Scientist: The target is a DUF922 domain-containing protein from Flavobacteriaceae.

Target sequence: MPSSKSDYLLSHEQLHFDITELHARKLRKHLSHLSIDQLSKKPKEVLNSFYTKVEKERAAMQLQYDRETKHSLNKEAEAKWQLFVKEELQKLEDYQE

Starting nanobody, numbered sequentially: QVQLVESGGGLVQAGGSLRLSCVVSGSIPRQFIAGWYRQAPGKQRELVAAILSIGRPQYVDSVKGRFTISKDNAKKTVYLQMNSLKPEDTADYFCNLLILLGFFSLVWGQGTQVTVSS

Predicted starting complex, target first:
């Protein structure tokens, strides 16, 4: 638990980085399941389609996080978000760099 | 920015081996896919092997068991070990990287010729 207001705000900013890492893991998962057929044809286009979809999801989640926590002002929502993102990161642990 | 230099091609007799190297210069993002392609005279360029950013190699059926793609991160080098070479393997071999710089971009090398004599 943060022990001061500045530690709490740091933890809020840290979750923004965690949401970004979550979506980096989602992209790595897509990359790990590319088929020979996809690599043979138009791999740049396929990968950019994955990237665009994942980036749109990341941006939406970042906005929803700030909206629901009122930019760190709602501590109950903050705690729920921290648990949610931790659990989602753990599901994608194999795609950590 | 990012440049690729292939080497290791040449003339070899059927059944022989060659090791192709692809040295990457410049800063490489952590998210990349490396591949080897080949183009025989009069044919379209085709994928031979790829190694994904998390390390799993993939091969087309015609080279499985004979070719091995690998990488050495310290040397920034991607390799293609080619064993049990056949005349059908004669081609220009090209290394590429698919790298994330804002969006995924494709970078090619100049190629190295492999000729397998019967």
């Amino acid at each position: 638990m943060p022990s001061s207001k500045s530690d709490y705000l740091l933890s809020h900013e840290q979750l923004h980085f965690d949401i970004t890492e979550l979506h980096a893991r989602k992209l790595r998962k897509h990359l790990s399941h590319l088929s020979i057929d996809q690599l043979s044809k138009k791999p740049k286009e396929v990968l950019n389609s994955f990237y665009t979809k994942v980036e749109k999801e990341r941006a939406a989640m970042q906005l929803q996080y700030d909206r629901e926590t009122k930019h760190s002002l709602n501590k109950e929502a903050e705690a729920k978000w921290q648990l949610f993102v931790k659990e989602e990161l753990q599901k994608l642990e194999d795609y950590q760099e | 920015q990012v440049q690729l230099v292939e080497s290791g091609g040449g003339l070899v007799q059927a059944g022989g081996s060659l090791r192709l190297s692809c040295v990457v210069s410049g800063s490489i993002p952590r998210q990349f896919i490396a591949g080897w392609y080949r183009q025989a005279p009069g044919k379209q360029r085709e994928l031979v092997a790829a190694i994904l950013s998390i390390g799993r190699p993939q091969y087309v059926d015609s080279v499985k068991g004979r070719f091995t793609i690998s990488k050495d991160n310290a040397k920034k080098t991607v390799y293609l070990q080619m064993n049990s070479l056949k005349p059908e393997d004669t081609a220009d071999y090209f290394c590429n990287l698919l790298i994330l710089l804002g969006f995924f971009s494709l970078v090619w090398g100049q190629g190295t010729q492999v000729t397998v004599s019967s």

Colleague: All structures and binding outcomes here come from computational prediction rather than measurement.

Scientist: The first trial changes the binder's G to W at position 102, in CDR3, where the glycine backbone hydrogen-bonds to the target's Y51. I'm curious whether that is predicted to leave the target bound more firmly.

Colleague: No, less firmly in the prediction, so the starting design remains the incumbent, our best so far. No reliable binding arrangement emerges. The bulky ring may be hard to accommodate, but there are no contacts to confirm that.

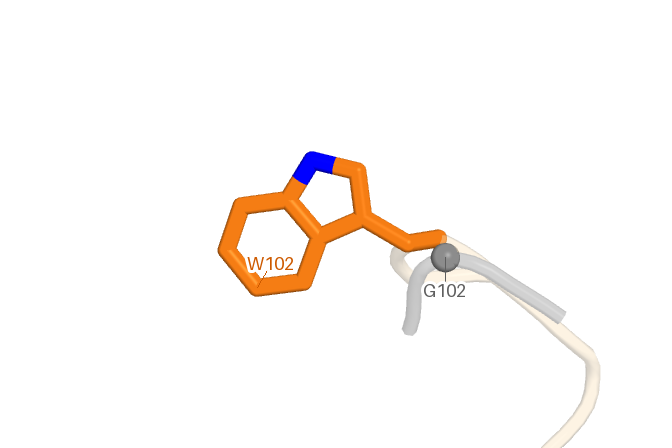
G to W at position 102, with the old residue gray, the new one orange and no target residue (blue in close-ups) near enough to draw. Each close-up shows one of several predicted models, with close polar atoms joined by dashes; the text counts only contacts that most of the models share.

Scientist: Is predicted binding lost with L to Y at position 98? That CDR3 leucine rests against the target's P43, K44 and L47.

Colleague: No, a gain is predicted, and this becomes the incumbent. Tyrosine meets the same three residues, and its broad ring probably covers them more fully. The binder's I33 also reaches the target's L39, while its Y37 loses a hydrogen bond to that residue's backbone.

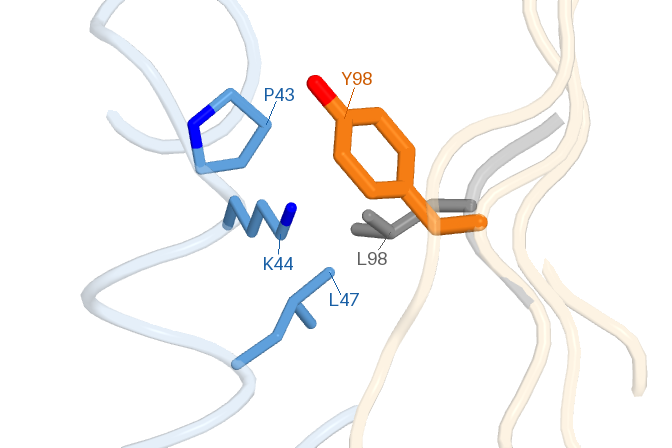
L to Y at position 98, beside the target's P43, K44 and L47.

Scientist: Next come R to S at position 30, S to P at 53 and F to H at 103. In the incumbent, R30 grazes the target's R28, S53 has no steady contact, and F103 lies against the target's N48 and Y51. Say whether these hurt or help.

Colleague: They help predicted binding, and all three carry forward. P53, in CDR2, adds a nonpolar contact with the target's L31, while S30 and H103 hardly engage. That contact could matter, as could removing a positive charge near the target's R28, but the credit can't be divided.

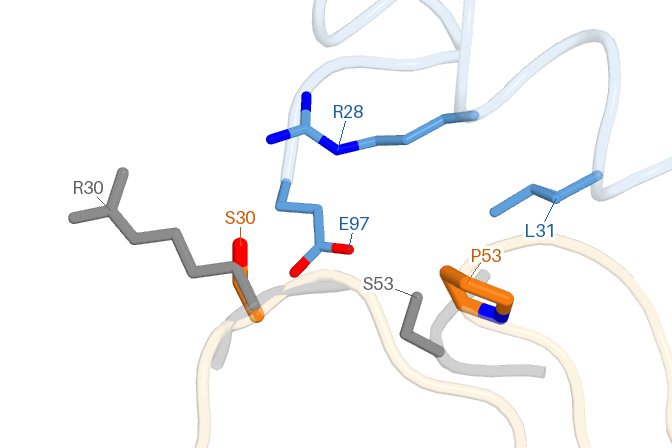
R to S at position 30 and S to P at 53, with the target's R28, L31 and E97.

Scientist: Take Q to T at position 58, G to R at 102 and F to I at 104. Q58 touches the target's I36, and G102 now only brushes its Y51. F104 nestles among the target's L31, L47, N48 and Y51, with a backbone hydrogen bond to N48. Would this variant be predicted to bind less well?

Colleague: No, about as well by prediction, so the incumbent stays. T58 keeps the target's I36, and R102 makes a backbone hydrogen bond to its Y51. I104 holds only the target's L47 and N48, a loss that new contacts elsewhere may offset.

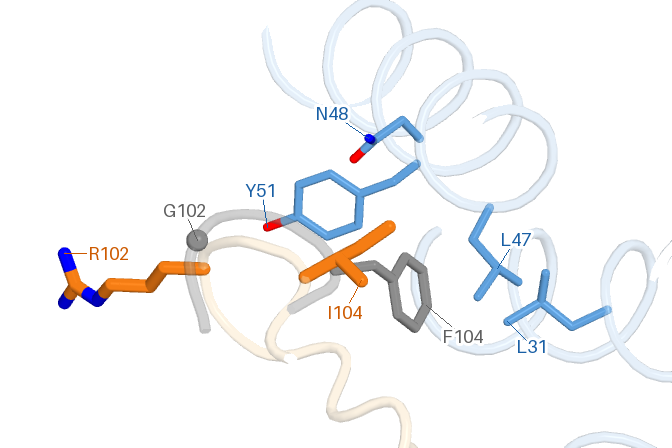
F to I at position 104 and G to R at 102, with the target's L31, L47, N48 and Y51.

Scientist: How would I to T at position 54, G to P at 102 and F to G at 104 alter the interaction? I54 leans on the target's R28 and Y95, G102 skims its Y51, and F104 occupies the site around its L47.

Colleague: They would weaken it greatly, the prediction says, and are dropped. No dependable complex appears. Losing two hydrophobic side chains while stiffening CDR3 could explain it, though no change is isolated.

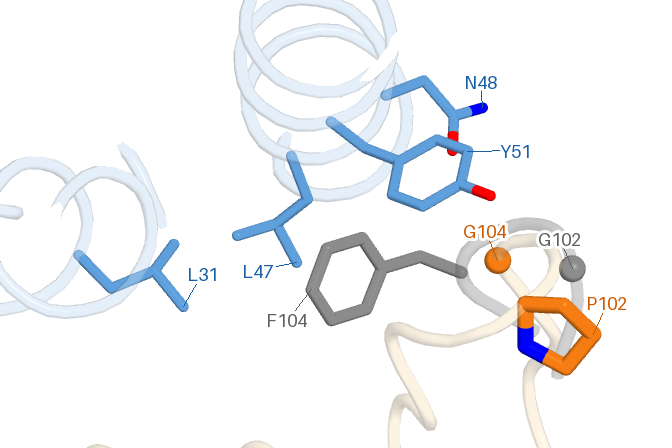
F to G at position 104 and G to P at 102, with the target's L31, L47, N48 and Y51.

Scientist: The binder's L100 sits against the target's Y51. I wonder whether L to I at position 100 gives a firmer modelled hold than the incumbent's.

Colleague: No, the predicted hold is about as firm, and leucine stays. Isoleucine also meets the target's Y51, so either greasy shape seems adequate, even with two CDR2 contacts slipping away.

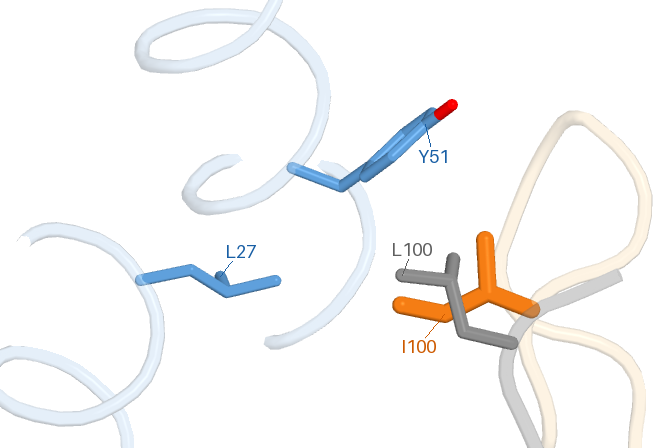
L to I at position 100, with the target's L27 and Y51.

Scientist: Is computed binding lost with S to E at position 30, Y to L at 59 and F to L at 104? S30 is just within reach of the target's R28 and E97, Y59 grazes its I36, and F104 spans its L31, L47, N48 and Y51.

Colleague: No, it's predicted to be preserved, and the incumbent stands. E30 and L59 remain marginal. L104 contacts the target's K44, L47 and N48, suggesting that a sizeable aliphatic side chain can replace the ring in this combination.

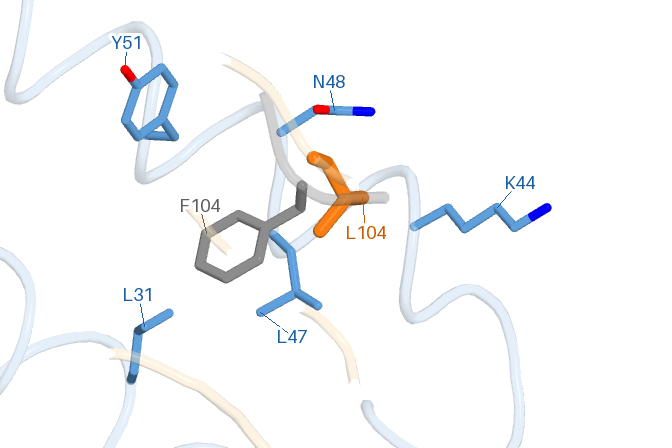
F to L at position 104, with the target's L31, K44, L47, N48 and Y51.

Scientist: Now Y to S at position 59, Y to V at 98 and F to Y at 104. Y59 brushes the target's I36, Y98 covers its P43, K44 and L47, and F104 lies between its L31 and Y51. Do these hurt or help?

Colleague: They hurt predicted binding badly and are discarded. The binder shifts, and V98 retains only the target's L47. Y104 hydrogen-bonds to the target's N48 but leaves its L31. Reduced coverage at 98 and an added hydroxyl in a greasy site are both plausible causes.

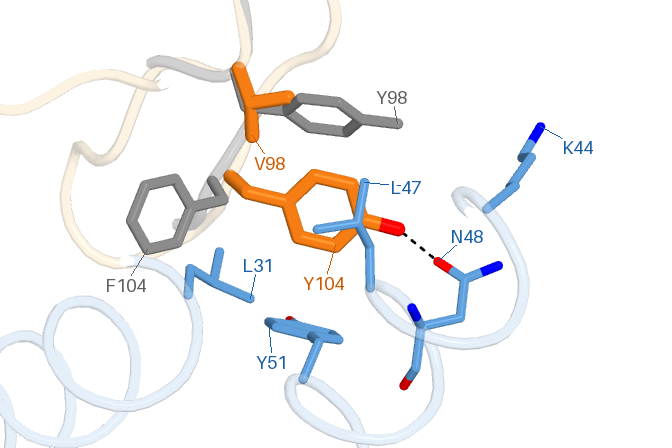
F to Y at position 104 and Y to V at 98, with the old binder overlaid on the new pose beside the target's L31, K44, L47, N48 and Y51.

Scientist: Would a variant with L to F at position 100, G to L at 102 and F to L at 104 be predicted to bind less well than the incumbent? All three original residues meet the target's Y51, G102 only faintly, and F104 also reaches its L31, L47 and N48.

Colleague: No, predicted binding is comparable, so nothing carries forward. F100 spreads across the target's L27, L31, L47 and Y51, while L104 gives up L31 and Y51 and adds K44. The ring at 100 may take over some of the vacated surface. L102 hardly participates.

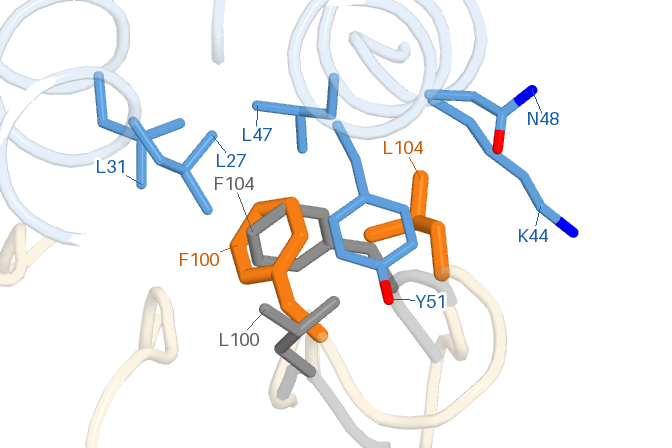
F to L at position 104 and L to F at 100, with the target's L27, L31, K44, L47, N48 and Y51.

Scientist: What would S to Y at position 30, L to K at 52 and P to W at 53 do to the interaction? S30 skims the target's R28 and E97, L52 rests on its S32 and L39, and P53 on its L31.

Colleague: They would weaken it sharply in the prediction, so the incumbent remains. Y30 hydrogen-bonds to the target's E21, K52 to its backbone at S32 and L34, and W53 lies against its R28 and E97. But positions 52 and 53 lose their nonpolar partners, and the binder's Q31 lets go of the target's R28. The new bonds apparently don't compensate.

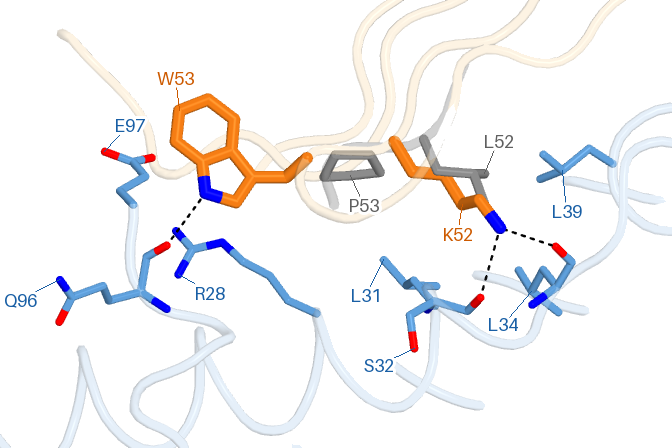
L to K at position 52 and P to W at 53, with target residues including R28, L31, S32, L34, L39 and E97.

Scientist: The binder's Y59 makes only glancing contact with the target's I36. I'd like to know whether Y to R at position 59 is expected to tighten binding.

Colleague: No, it loosens predicted binding, and tyrosine stays. Arginine is equally peripheral, so direct contacts don't explain it. The effect may be indirect, since the binder's Q31 loses a hydrogen bond to the target's R28 and its L52 leaves the target's L39.

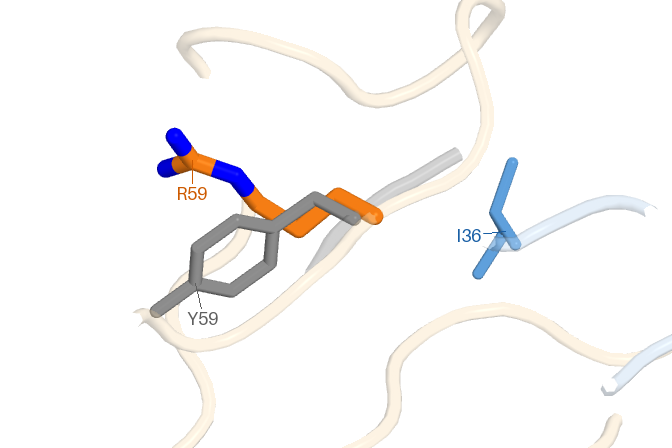
Y to R at position 59, near the target's I36.

Scientist: Is modelled binding lost with F to G at position 104 alone? The phenylalanine contacts the target's L31, L47, N48 and Y51.

Colleague: Yes, predicted binding declines steeply, and the change is dropped. Glycine scarcely reaches the target's N48, and the binder's L52 and Y98 also lose contacts, although Y98 gains a hydrogen bond. Position 104 probably anchors the interface with its hydrophobic bulk.

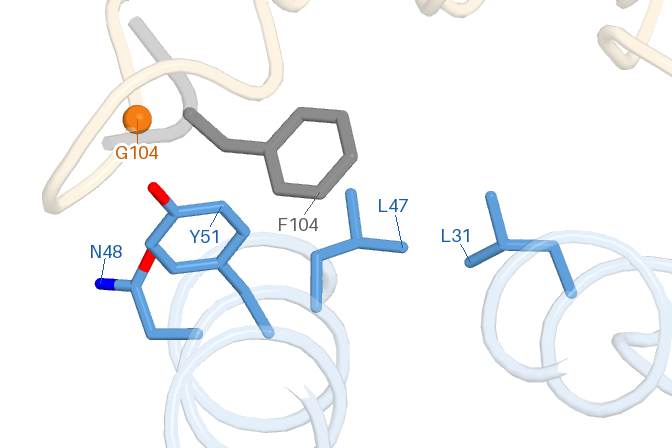
F to G at position 104, with the target's L31, L47, N48 and Y51.

Scientist: Consider S to M at position 30, Q to K at 31 and F to G at 104. S30 grazes the target's R28 and E97, Q31 hydrogen-bonds to its R28 and A24 backbone, and F104 fills the site by its L47. Helpful or harmful?

Colleague: Very harmful to predicted binding, with no credible arrangement, so the incumbent holds. Lysine near the target's R28 might be repelled, but glycine at 104 is damaging by itself, so we learn little about the other two.

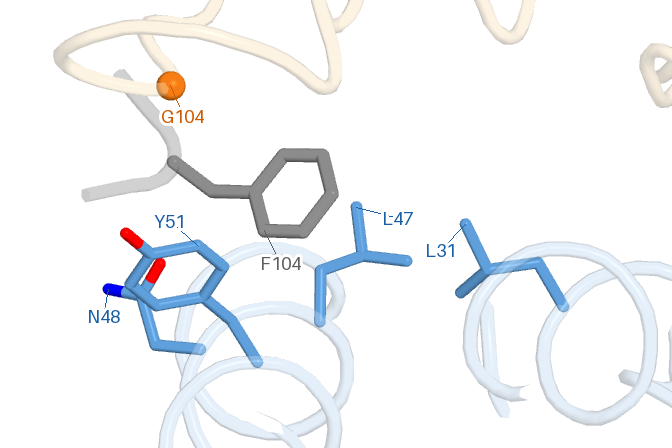
F to G at position 104, one of this trial's changes, with the target's L31, L47, N48 and Y51.

Scientist: Would a variant with only Q to I at position 31 be predicted to bind less well? This CDR1 glutamine leans on the target's R28, besides making those two hydrogen bonds.

Colleague: No, it's predicted to bind better and becomes the incumbent. Isoleucine fits against the target's A24, L27 and R28. That stretch of helix offers plenty of hydrocarbon, including the arginine's stem, and burying it may be worth more than bonds that water could also supply. The binder's R56 also gains a hydrogen bond to the target's S32 backbone.

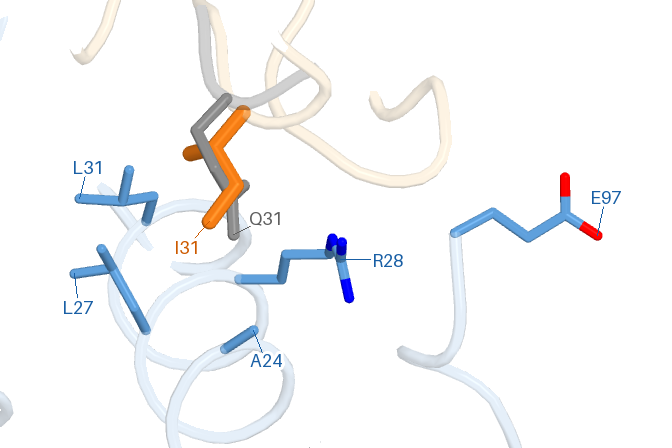
Q to I at position 31, with the target's A24, L27, R28, L31 and E97.

Scientist: Nearby in CDR1, I33 touches the target's L47. How would I to Y at position 33 affect the interaction?

Colleague: It would weaken the predicted interaction greatly, so isoleucine stays. Tyrosine reaches the target's L39 as well as L47, but the binder shifts, and its F32 replaces its I31 against the target's A24, L27 and R28. The ring is probably too large for the existing fit.

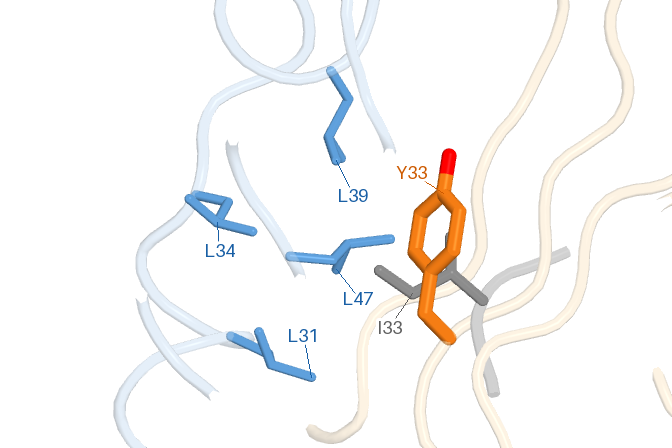
I to Y at position 33, with the target's L31, L34, L39 and L47.

Scientist: Then L to V at position 52, I to V at 54 and G to S at 102. L52 contacts the target's S32, L34 and L39, I54 its S32 and Y95, and G102 faintly its Y51. I'm curious whether the computed grip becomes firmer.

Colleague: No, just about as firm by prediction, and the incumbent is kept. V52 retains only the target's S32, V54 meets its Y95 and E97, and S102 stays marginal. Modest trimming seems tolerable, perhaps because the binder's I33 picks up the target's L39.

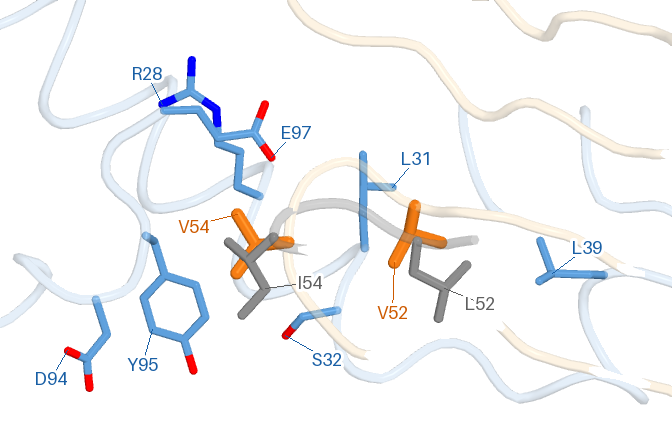
I to V at position 54 and L to V at 52, with target residues including S32, L39, Y95 and E97.

Scientist: Is predicted binding lost with Q to T at position 58 alone? The glutamine now hydrogen-bonds to the target's L34 backbone and rests against its L39.

Colleague: No, it's expected to be preserved, and glutamine stays. Threonine contacts the target's I36 instead, apparently an even trade.

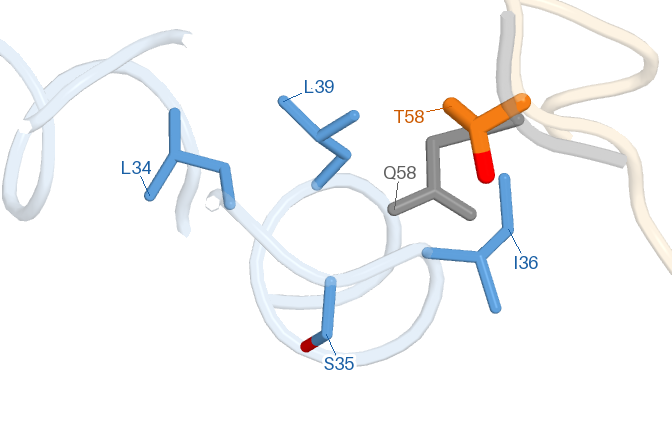
Q to T at position 58, with the target's L34, S35, I36 and L39.

Scientist: Say whether R to V at position 56 hurts or helps. That CDR2 arginine hydrogen-bonds to the target's S32 backbone.

Colleague: It helps predicted binding and is kept. Valine only brushes the target's S32, so the contacts don't explain the gain. Shedding a flexible, positive side chain beside a target stretch rich in basic residues is one possibility.

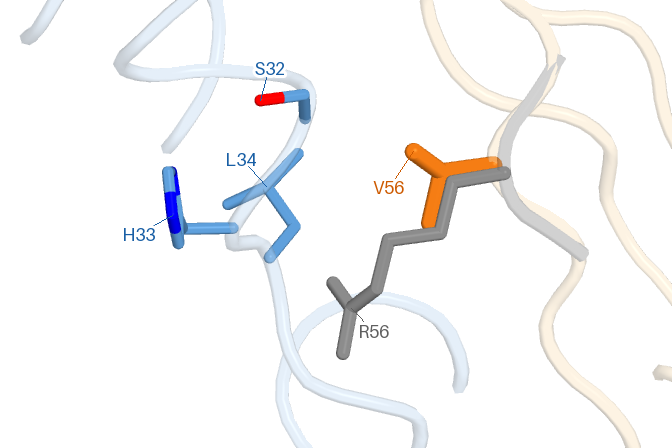
R to V at position 56, with the target's S32, H33 and L34.

Scientist: Which design comes out best overall?

Colleague: That last one, which has a confidently modelled interface and far better predicted binding than the start. It carries S30, I31, P53, V56, Y98 and H103.

Its sequence is: QVQLVESGGGLVQAGGSLRLSCVVSGSIPSIFIAGWYRQAPGKQRELVAAILPIGVPQYVDSVKGRFTISKDNAKKTVYLQMNSLKPEDTADYFCNLYILLGHFSLVWGQGTQVTVSS

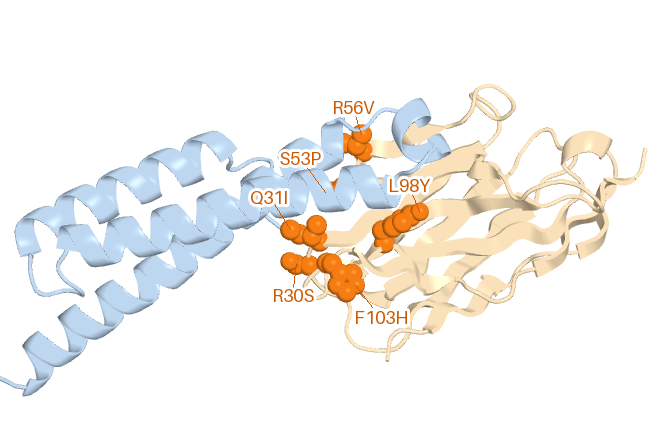
The final complex, with the target pale blue, the binder pale orange and side chains that differ from the start as orange spheres.

Scientist: So what does this target want from a binder?

Colleague: The predictions favor well-fitted hydrophobic coverage of its helices. In CDR3, they favor a large nonpolar residue at 104, with phenylalanine spanning the target's L31, L47, N48 and Y51. Tyrosine at 98 suits its P43, K44 and L47, and leucine or isoleucine at 100 suits its Y51. In CDR1, isoleucine at 31 covers the target's A24, L27 and R28, and isoleucine at 33 fits its L31 and L47.

In CDR2, the favored design has compact nonpolar residues at 52, 53 and 54, reaching from the target's L39 past its L31 to its Y95. Valine is preferred to arginine at 56, and glutamine or threonine serves at 58. The binder's framework L47 and V60 meet the target's I36, though neither is varied.

The predictions disfavor glycine at 104, tyrosine at 33, tryptophan at 102 and arginine at 59. Valine at 98, lysine at 52 and tryptophan at 53 are suspect, but appear only alongside other changes. Extra hydrogen bonds are a poor guide here, since several variants gain them while losing nonpolar contact and predicted binding.